# Mutating a nanobody against a cyanobacterial HEPN domain protein

The target was a HEPN domain-containing protein from Cyanobacteriota: MEDYQAAHGQRDQDTGALHRGDRKIAAMHWGGCTIECLLKAMILAQIGNPQQRQWHTSQQPQPHGIERPGHDLQDALRKHQKLADRVNKFPEVRSWLSRVNDPGGHFIHLRYSADEPDSEAYKEWWTAYERLYRWLVKQTTQM

The starting nanobody, numbered sequentially along its chain, was: DVQLVESGGGLVQPGGSLRLSCAASESSIKPYFIAWYRQGPGEQRELVAVITSRGDAFYADSVKGRFTISRDNAKNMVYLLMSNLRPEDTAVYYCNRLLGGPWGQGTQVTVSS

Predicted complex (target, then binder):
């Protein structure tokens, strides 16, 4: 069983260490993965019955019908309507999400890349990551 | 799976202080966001405070400035320091992972003159 609650916390700490070590490509990759894990945790938390907090599959059907999202953060957001509505109210939040999802190509593809971002692009990414992560954490306190 | 046990509740006069403890076993709390909740008589359980894995704290408006959440990852503990307690703070207090986990028995806090 995947533990997204533990995973996003650990990946955020990893992202911070990579940022402090000036490991830009890795920080952007793992920062995207951090948000992915947090979104997955939030999606499953919608399910009132903790024993049903599993993805819907053909092998293990669930009453809620929610399938595991892939790596695209916008696609994941669509599986949480209340959160999607809140994101859509705030242009700055939409901008942070877009930047983290696609810092110069989708974040998940950075694991195959050696293309260093310039310092200004990276600084903008880090700001977006920090603000998005903090904003999403605040949303979990209101659900 | 992390297991959380609450302690430190009791009877206290208005204006008094208590420190609640949330002891974890079986696994580390280090990666988790931990929250304190409370449930008064006939009321729904409400969020009181959250501490992130980074140590950032968030509070419900009703307790801001009076309550402090903290964590000690080396001791596998989370604490809620409650100061300037009021009768309306009377409740059973629970700690849990922020996005869900098994509930413990809680610890009773009673604020009465």
């Amino acid at each position: 069983m995947e533990d997204y609650q533990a995973a996003h916390g650990q990946r955020d700490q990893d992202t911070g260490a990579l940022h402090r070590g000036d490991r830009k490509i890795a920080a952007m990759h793992w920062g995207g993965c951090t948000i992915e894990c947090l979104l997955k945790a939030m999606i499953l938390a919608q399910i009132g019955n903790p024993q049903q907090r599993q993805w819907h599959t053909s092998q293990q059907p669930q009453p809620h019908g929610i399938e595991r999202p892939g790596h695209d953060l916008q696609d994941a957001l669509r599986k949480h309507q209340k959160l999607a509505d809140r994101v859509n109210k705030f242009p700055e939040v939409r901008s942070w999400l877009s930047r983290v999802n696609d810092p110069g190509g989708h974040f998940i593809h950075l694991r195959y890349s050696a293309d260093e971002p310039d310092s200004e692009a990276y600084k903008e990414w880090w700001t977006a990551y920090e603000r998005l992560y903090r904003w999403l954490v605040k949303q979990t306190t209101q659900m | 799976d992390v297991q959380l046990v609450e302690s430190g509740g009791g009877l206290v006069q208005p204006g008094g202080s208590l420190r609640l403890s949330c002891a974890a076993s079986e696994s580390s709390i280090k990666p988790y966001f931990i929250a304190w909740y409370r449930q008064g008589p006939g009321e729904q359980r409400e969020l009181v405070a959250v501490i992130t894995s980074r140590g950032d704290a968030f509070y419900a408006d009703s307790v801001k400035g009076r309550f402090t959440i903290s964590r000690d990852n080396a001791k596998n503990m989370v604490y809620l320091l409650m100061s300037n307690l009021r009768p309306e703070d009377t409740a059973v207090y629970y700690c849990n992972r922020l996005l869900g986990g098994p509930w413990g028995q809680g610890t009773q806090v009673t604020v009465s003159s």

All structures and binding effects described here were inferred by computation, and none was measured.

Trial 1. The nanobody received p.Phe33Tyr in CDR1 and p.Asp56Phe in CDR2. Phe33 had rested against target His8, Tyr133 and Val137, while Asp56 had formed a salt bridge with target Arg134. The pair was predicted to be strongly deleterious, and the starting design remained the parent. No reliable binding arrangement emerged, so there were no new contacts to inspect. An awkwardly buried hydroxyl or a bulky ring replacing a charge could each have been responsible.

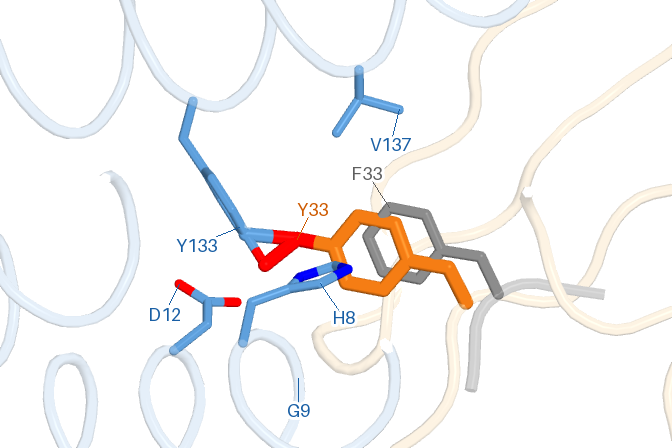
The p.Phe33Tyr site, with the old side chain in gray, the new one in orange, and target residues including His8, Tyr133 and Val137 in blue. Only one of the repeated predictions is pictured each time, with dashes for its possible hydrogen bonds; the text follows the consensus of the predictions, so the two can differ.

Trial 2. Two binder arginines were changed, by p.Arg54His in CDR2 and p.Arg97Asp in CDR3. Arg54 had made salt bridges to target Asp12 and Glu130, whereas Arg97 had only grazed target Asp3 and Gln5. The predicted effect was severely deleterious, and both mutations were dropped. The nanobody could not be placed with confidence. Either change was suspect, since histidine is shorter than arginine and mostly uncharged, and Asp97 would have brought a like charge near target Asp3.

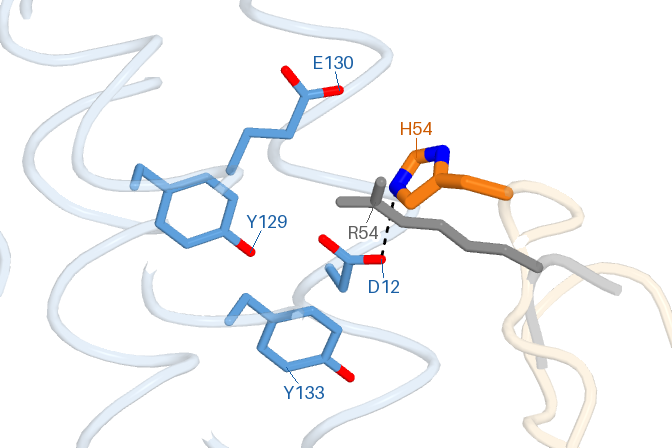
The p.Arg54His site with target Asp12, Tyr129, Glu130 and Tyr133.

Trial 3. Here p.Arg54Lys altered the partner of the same two target acids, and p.Leu99Val shortened a CDR3 side chain. Leu99 had lain against target Gln5, Ala41, Met42, Ala45 and Thr140, with a backbone hydrogen bond to Gln5. Although conservative, the combination was predicted to be strongly deleterious and was discarded. Again the model gave no dependable complex. Lysine may have spanned the acids less well than arginine, or valine may have underfilled the hydrophobic patch.

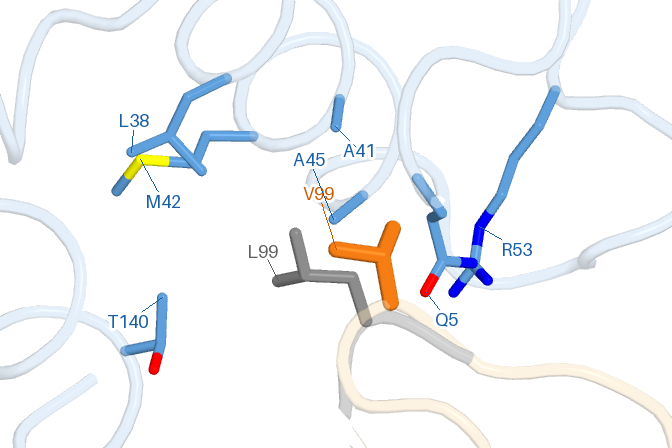
The p.Leu99Val site with target Gln5, Ala41, Met42, Ala45 and Thr140.

Trial 4. The single mutation p.Asp56Leu replaced the binder's salt-bridge partner for target Arg134. It was predicted to be neutral, so the parent stood. Leucine leaned against Arg134, and binder Arg97 gained a salt bridge to target Asp3, while binder Leu99 lost its contacts with target Gln5 and Thr140. The charge at position 56 seemed dispensable, perhaps because the long arginine side chain also offers a surface for nonpolar packing.

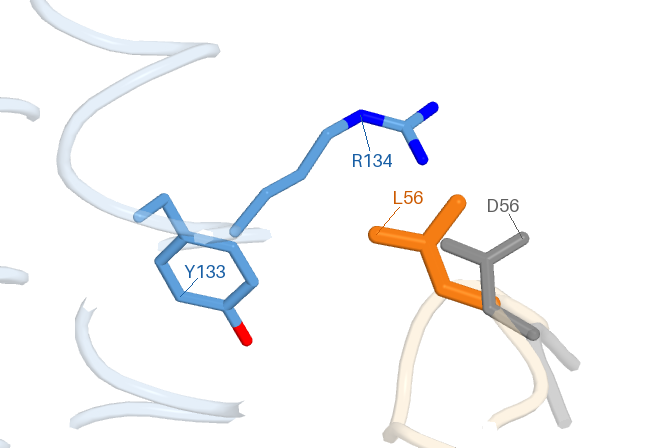
The p.Asp56Leu site with target Tyr133 and Arg134.

Trial 5. In CDR1, p.Lys30Arg was combined with p.Phe33Leu. Lys30 had scarcely reached target Gln13, and Phe33 had contacted target His8, Tyr133 and Val137. Together they were predicted to be beneficial, and this design became the parent. Arg30 settled against Gln13 and made a backbone hydrogen bond to it. Leu33 kept the His8 contact and added a backbone hydrogen bond to target Gln5, which lost those from binder Leu99 and Gly100. The smaller leucine may have let CDR1 seat more closely, though this trial did not separate the mutations.

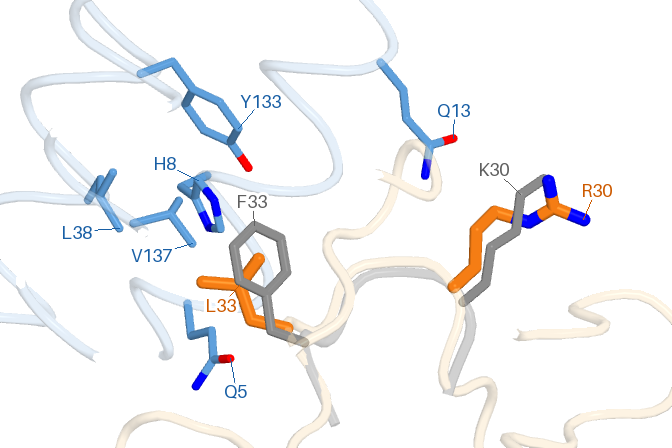
The p.Phe33Leu and p.Lys30Arg sites with target Gln5, His8, Gln13, Tyr133 and Val137.

Trial 6. Aromatic rings were introduced by p.Leu33Tyr and p.Leu99Trp. Leu33 had engaged target Gln5 and His8, and Leu99 had covered target Ala41, Met42, Ala45 and Thr140. The prediction was neutral, and neither was kept. Tyr33 retained the backbone bond to Gln5, hydrogen-bonded to His8 and reached target Val137. Trp99 covered the same patch as leucine and added a backbone hydrogen bond to target Arg53. Both rings apparently fitted, but their gains may have been offset by losses nearby, including the bond from binder Tyr32 to target Asp3.

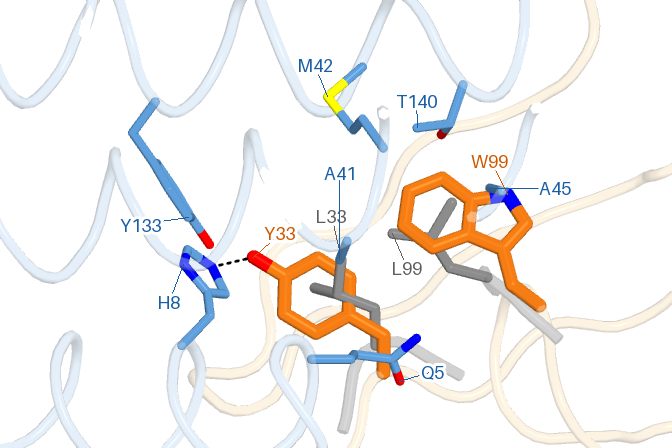
The p.Leu99Trp and p.Leu33Tyr sites with target Gln5, His8, Ala41, Met42 and Ala45.

Trial 7. Next came p.Tyr32Lys with p.Asp56Thr. Tyr32 had lain across target Asp3, Gln5 and Ala6, hydrogen-bonding to Asp3, while Asp56 in this parent only brushed target Arg134. The pair was predicted to be deleterious and was set aside. Lys32 formed a salt bridge with Asp3 and kept Ala6, but binder Arg97 lost its own bridge to Asp3, and binder Leu33 its bond to Gln5. Thr56 remained marginal. A new ion pair probably could not replace the broad surface of the tyrosine ring.

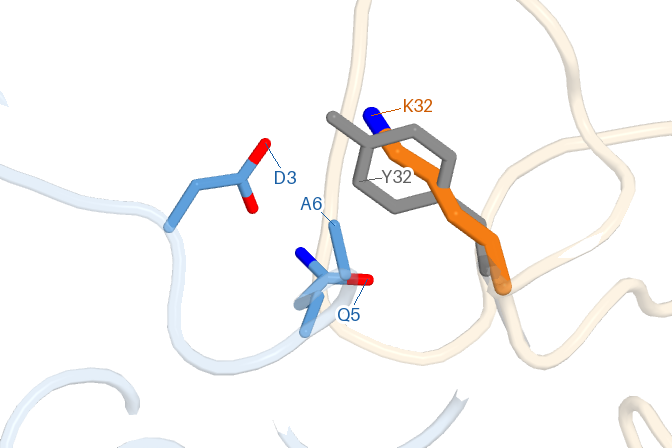
The p.Tyr32Lys site with target Asp3, Gln5 and Ala6.

Trial 8. On its own, p.Leu33Ala trimmed the binder residue that touched target His8 and bonded through its backbone to target Gln5. This was predicted to be deleterious, and leucine stayed. Alanine hardly reached His8, and the backbone bond disappeared. Since alanine has the same backbone groups, the leucine side chain probably helped hold the loop where that bond could form.

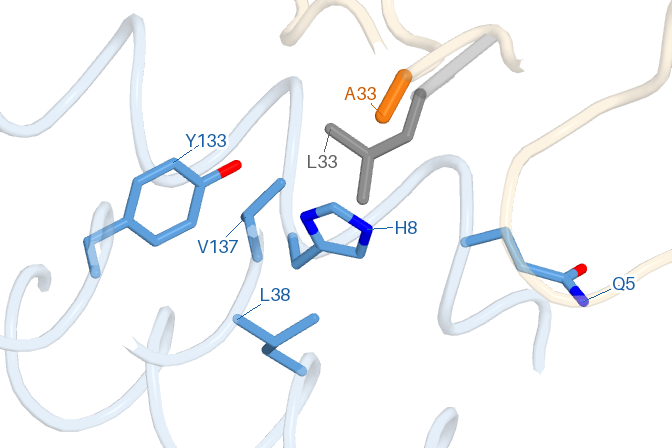
The p.Leu33Ala site with target Gln5, His8, Leu38, Tyr133 and Val137.

Trial 9. The mutation p.Leu99Phe changed the CDR3 residue lying over target Ala41, Met42, Ala45 and Thr140. It was predicted to be beneficial and was carried forward. Phe99 retained those partners and gained a backbone hydrogen bond to target Arg53, while binder Val50 shifted from target Thr141 to Val137. A flat ring plausibly covered this largely nonpolar helical surface better than leucine did, the small alanines leaving it room.

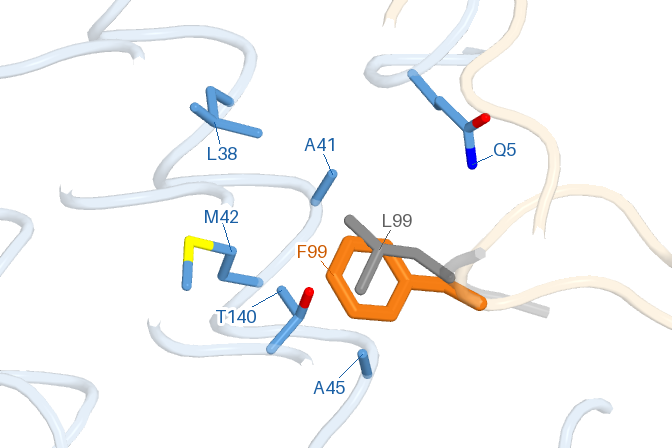
The p.Leu99Phe site with target Leu38, Ala41, Met42, Ala45 and Thr140.

Trial 10. Two lysines entered through p.Tyr32Lys and p.Leu98Lys. Tyr32 had rested on target Gln5 and Ala6, and Leu98 had touched target Thr140 while bonding through its backbone to Gln5. The result was predicted to be strongly deleterious, leaving the parent unchanged. Lys98 preserved the leucine's contacts, but Lys32 kept only Ala6. The modest contact changes did not explain so large an effect, although partly burying two unpaired charges could have been costly.

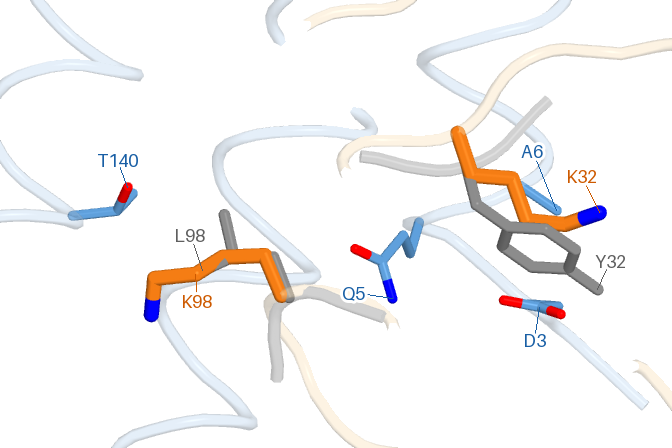
The p.Leu98Lys and p.Tyr32Lys sites with target Asp3, Gln5, Ala6 and Thr140.

Trial 11. This trial joined p.Tyr59His in CDR2 to p.Phe99Tyr. Tyr59 had only skimmed target Thr141, while Phe99 had occupied the patch around target Met42 and bonded to target Arg53. Predicted to be neutral, the pair was not adopted. His59 stayed peripheral, and Tyr99 kept target Ala41, Met42 and Ala45 but lost Thr140 and the Arg53 bond. Covering the patch with a ring therefore seemed more important than that hydrogen bond.

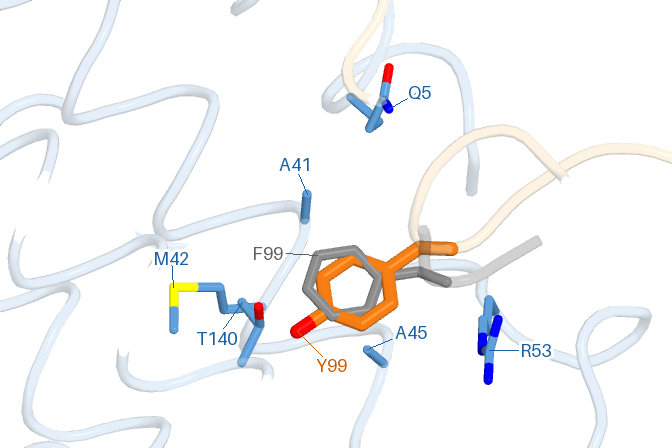
The p.Phe99Tyr site with target Ala41, Met42, Ala45, Arg53 and Thr140.

Trial 12. The mutations were p.Leu33Ser and p.Phe99Met. In this parent Leu33 had nestled among target Gln5, His8 and Val137, keeping its backbone bond, and Phe99 had covered the target's Met42 patch. A strongly deleterious effect was predicted, and both were rejected. Ser33 made no persistent contact. Met99 still covered the patch, its backbone now bonding to target Gln5 instead of Arg53. The emptied site at position 33 was the likelier cause, though losing the ring may have contributed.

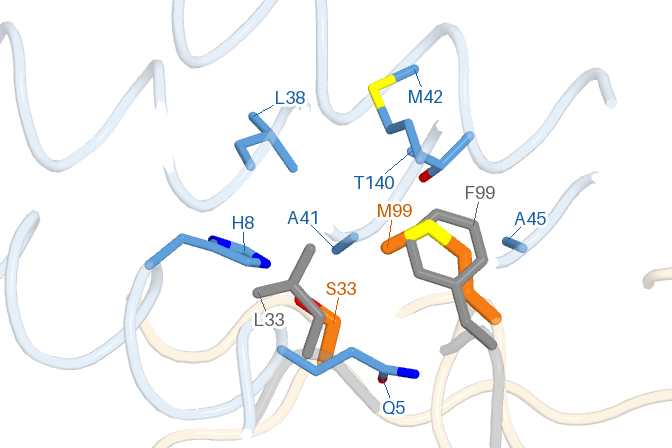
The p.Phe99Met and p.Leu33Ser sites with target Gln5, His8, Ala41, Met42 and Ala45.

Trial 13. The same binder residues, facing target His8 and Met42 respectively, were changed by p.Leu33Asp and p.Phe99Leu. This combination was predicted to be deleterious, and the parent was retained. Asp33 made only glancing contact with target His8 and Val137, while Leu99 occupied its former patch and bonded through its backbone to target Gln5. A carboxylate seemed ill suited to a partly nonpolar site, but reversing the gain of trial 9 could also have explained the decline.

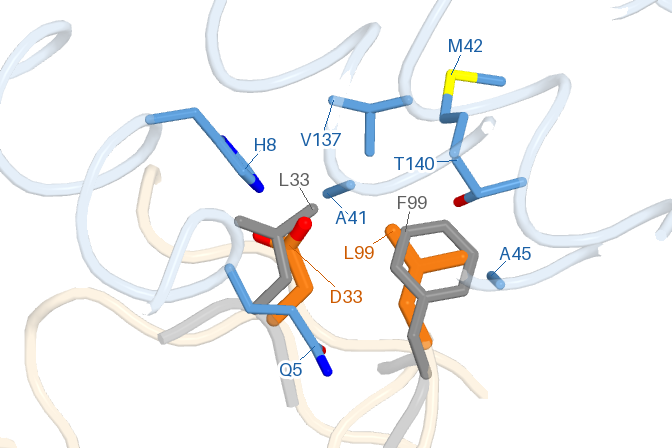
The p.Phe99Leu and p.Leu33Asp sites with target Gln5, His8, Met42, Val137 and Thr140.

Trial 14. In CDR1, p.Arg30Lys accompanied p.Leu33Val. Arg30 had lain against target Gln13 and hydrogen-bonded to it, and Leu33 had contacted target Gln5, His8 and Val137. The outcome was predicted to be neutral, so the parent stayed. Lys30 largely let go of Gln13, and Val33 kept only His8. These thinner contacts did not explain the tolerance, which suggested that Arg30 was not essential and that a branched aliphatic residue could suffice at position 33.

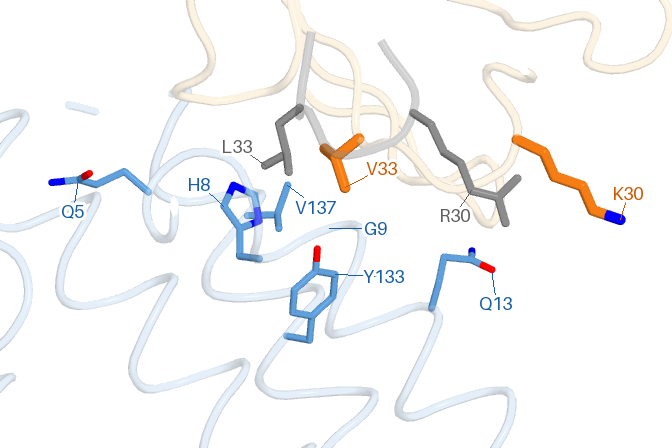
The p.Leu33Val and p.Arg30Lys sites with target Gln5, His8, Gln13 and Val137.

Trial 15. This time p.Tyr32Lys was paired with p.Leu98Ser. Tyr32 had contacted target Gln5 and Ala6, and Leu98 target Gln5 and Thr140. The prediction was strongly deleterious, and neither was retained. Lys32 had no stable partner, Ser98 only grazed Gln5, and binder Leu33 also lost its hold on Gln5. Removing both large side chains probably loosened the grip of CDR1 and CDR3 around that glutamine.

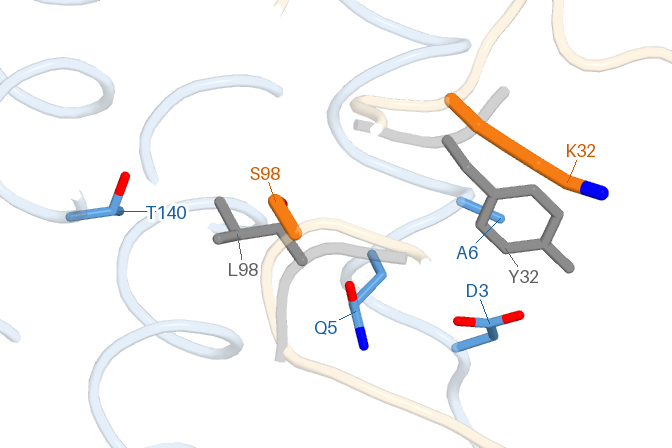
The p.Leu98Ser and p.Tyr32Lys sites with target Asp3, Gln5, Ala6 and Thr140.

Trial 16. Two small binder residues were enlarged by p.Ser53Arg in CDR2 and p.Gly101Glu in CDR3. Ser53 had lightly brushed target Gly9, Asp12 and Gln13, and Gly101 had made no lasting contact. The pair was predicted to be beneficial and gave the new parent. Binder Arg53 hydrogen-bonded to target Gln10 and lay against Gln13, where binder Arg30 lost contacts, while Glu101 reached target Pro50. The longer side chains probably extended the rim of the interface, though neither could be credited alone.

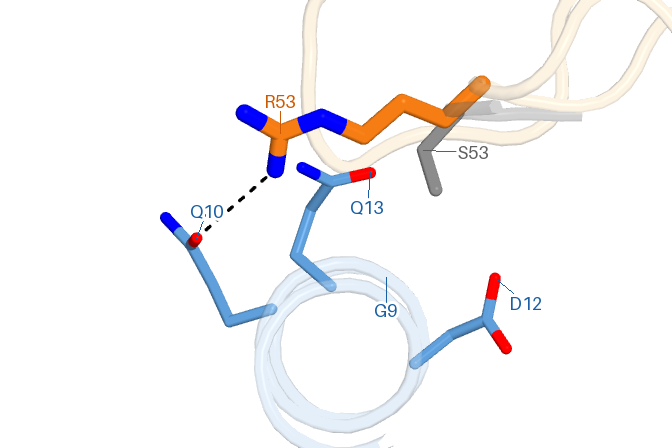
The binder's p.Ser53Arg site with target Gly9, Gln10, Asp12 and Gln13.

Trial 17. The single mutation p.Leu33Phe restored the starting residue where leucine had contacted target Gln5, His8 and Val137. It was predicted to be strongly deleterious, and leucine was kept. Phe33 rested on target Tyr133 and Val137, giving up His8 and the backbone bond to Gln5, while binder Pro31 and Tyr32 lost target Ala6 and Asp3, respectively. The ring seemed to draw CDR1 away from the target's first helix. Size alone was an unlikely explanation, since tyrosine, which could hydrogen-bond to His8, had been tolerated alongside Trp99 in trial 6.

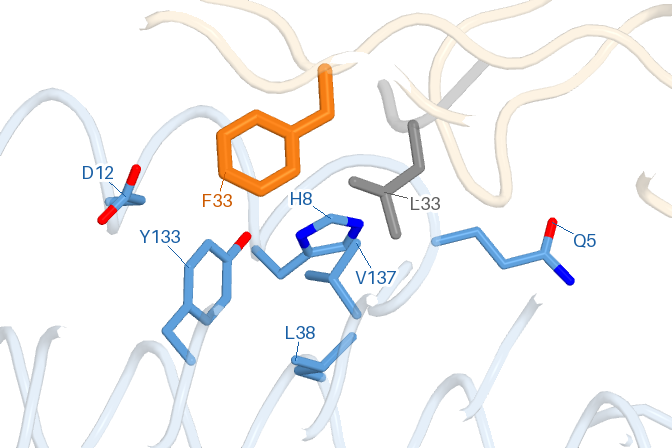
The p.Leu33Phe site with target Gln5, His8, Tyr133 and Val137.

The best design came from trial 16 and carried p.Lys30Arg, p.Phe33Leu, p.Ser53Arg, p.Leu99Phe and p.Gly101Glu. It was predicted to be far better than the starting nanobody, with a confidently modelled interface. Its sequence was: DVQLVESGGGLVQPGGSLRLSCAASESSIRPYLIAWYRQGPGEQRELVAVITRRGDAFYADSVKGRFTISRDNAKNMVYLLMSNLRPEDTAVYYCNRLFGEPWGQGTQVTVSS

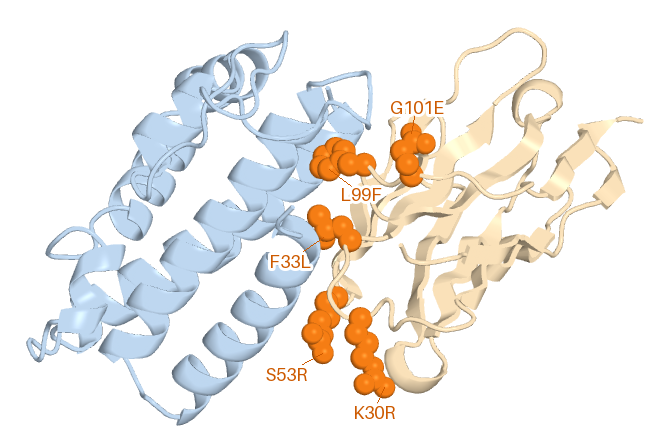
The whole final complex, with the target in pale blue, the binder in pale orange and side chains differing from the start as orange spheres.

Overall, the predictions favored a binder with well-fitted hydrophobic side chains at positions 33 and 99. At 33 they preferred leucine, lying between target His8 and Val137 with its backbone bonded to Gln5; valine and tyrosine were tolerated in paired mutations. At 99 they favored an aromatic ring over target Met42 and Ala45, with the clearest support for phenylalanine. Binder Tyr32 and Leu98 appeared to complete the grip around target Gln5, although neither was mutated alone.

Around this core, the favored design kept binder Arg54 between target Asp12 and Glu130, and added long polar side chains at binder positions 53 and 101. Position 56 accepted either aspartate or leucine. Binder Leu47, Val50, Thr52 and Phe58 lined the target helix running from Tyr133 to Thr141, but their preferences went untested. The predictions argued most directly against alanine or phenylalanine at 33. With the caution due to paired mutations, they also disfavored serine or aspartate there, lysine at 32, lysine or serine at 98, and histidine or lysine in place of Arg54.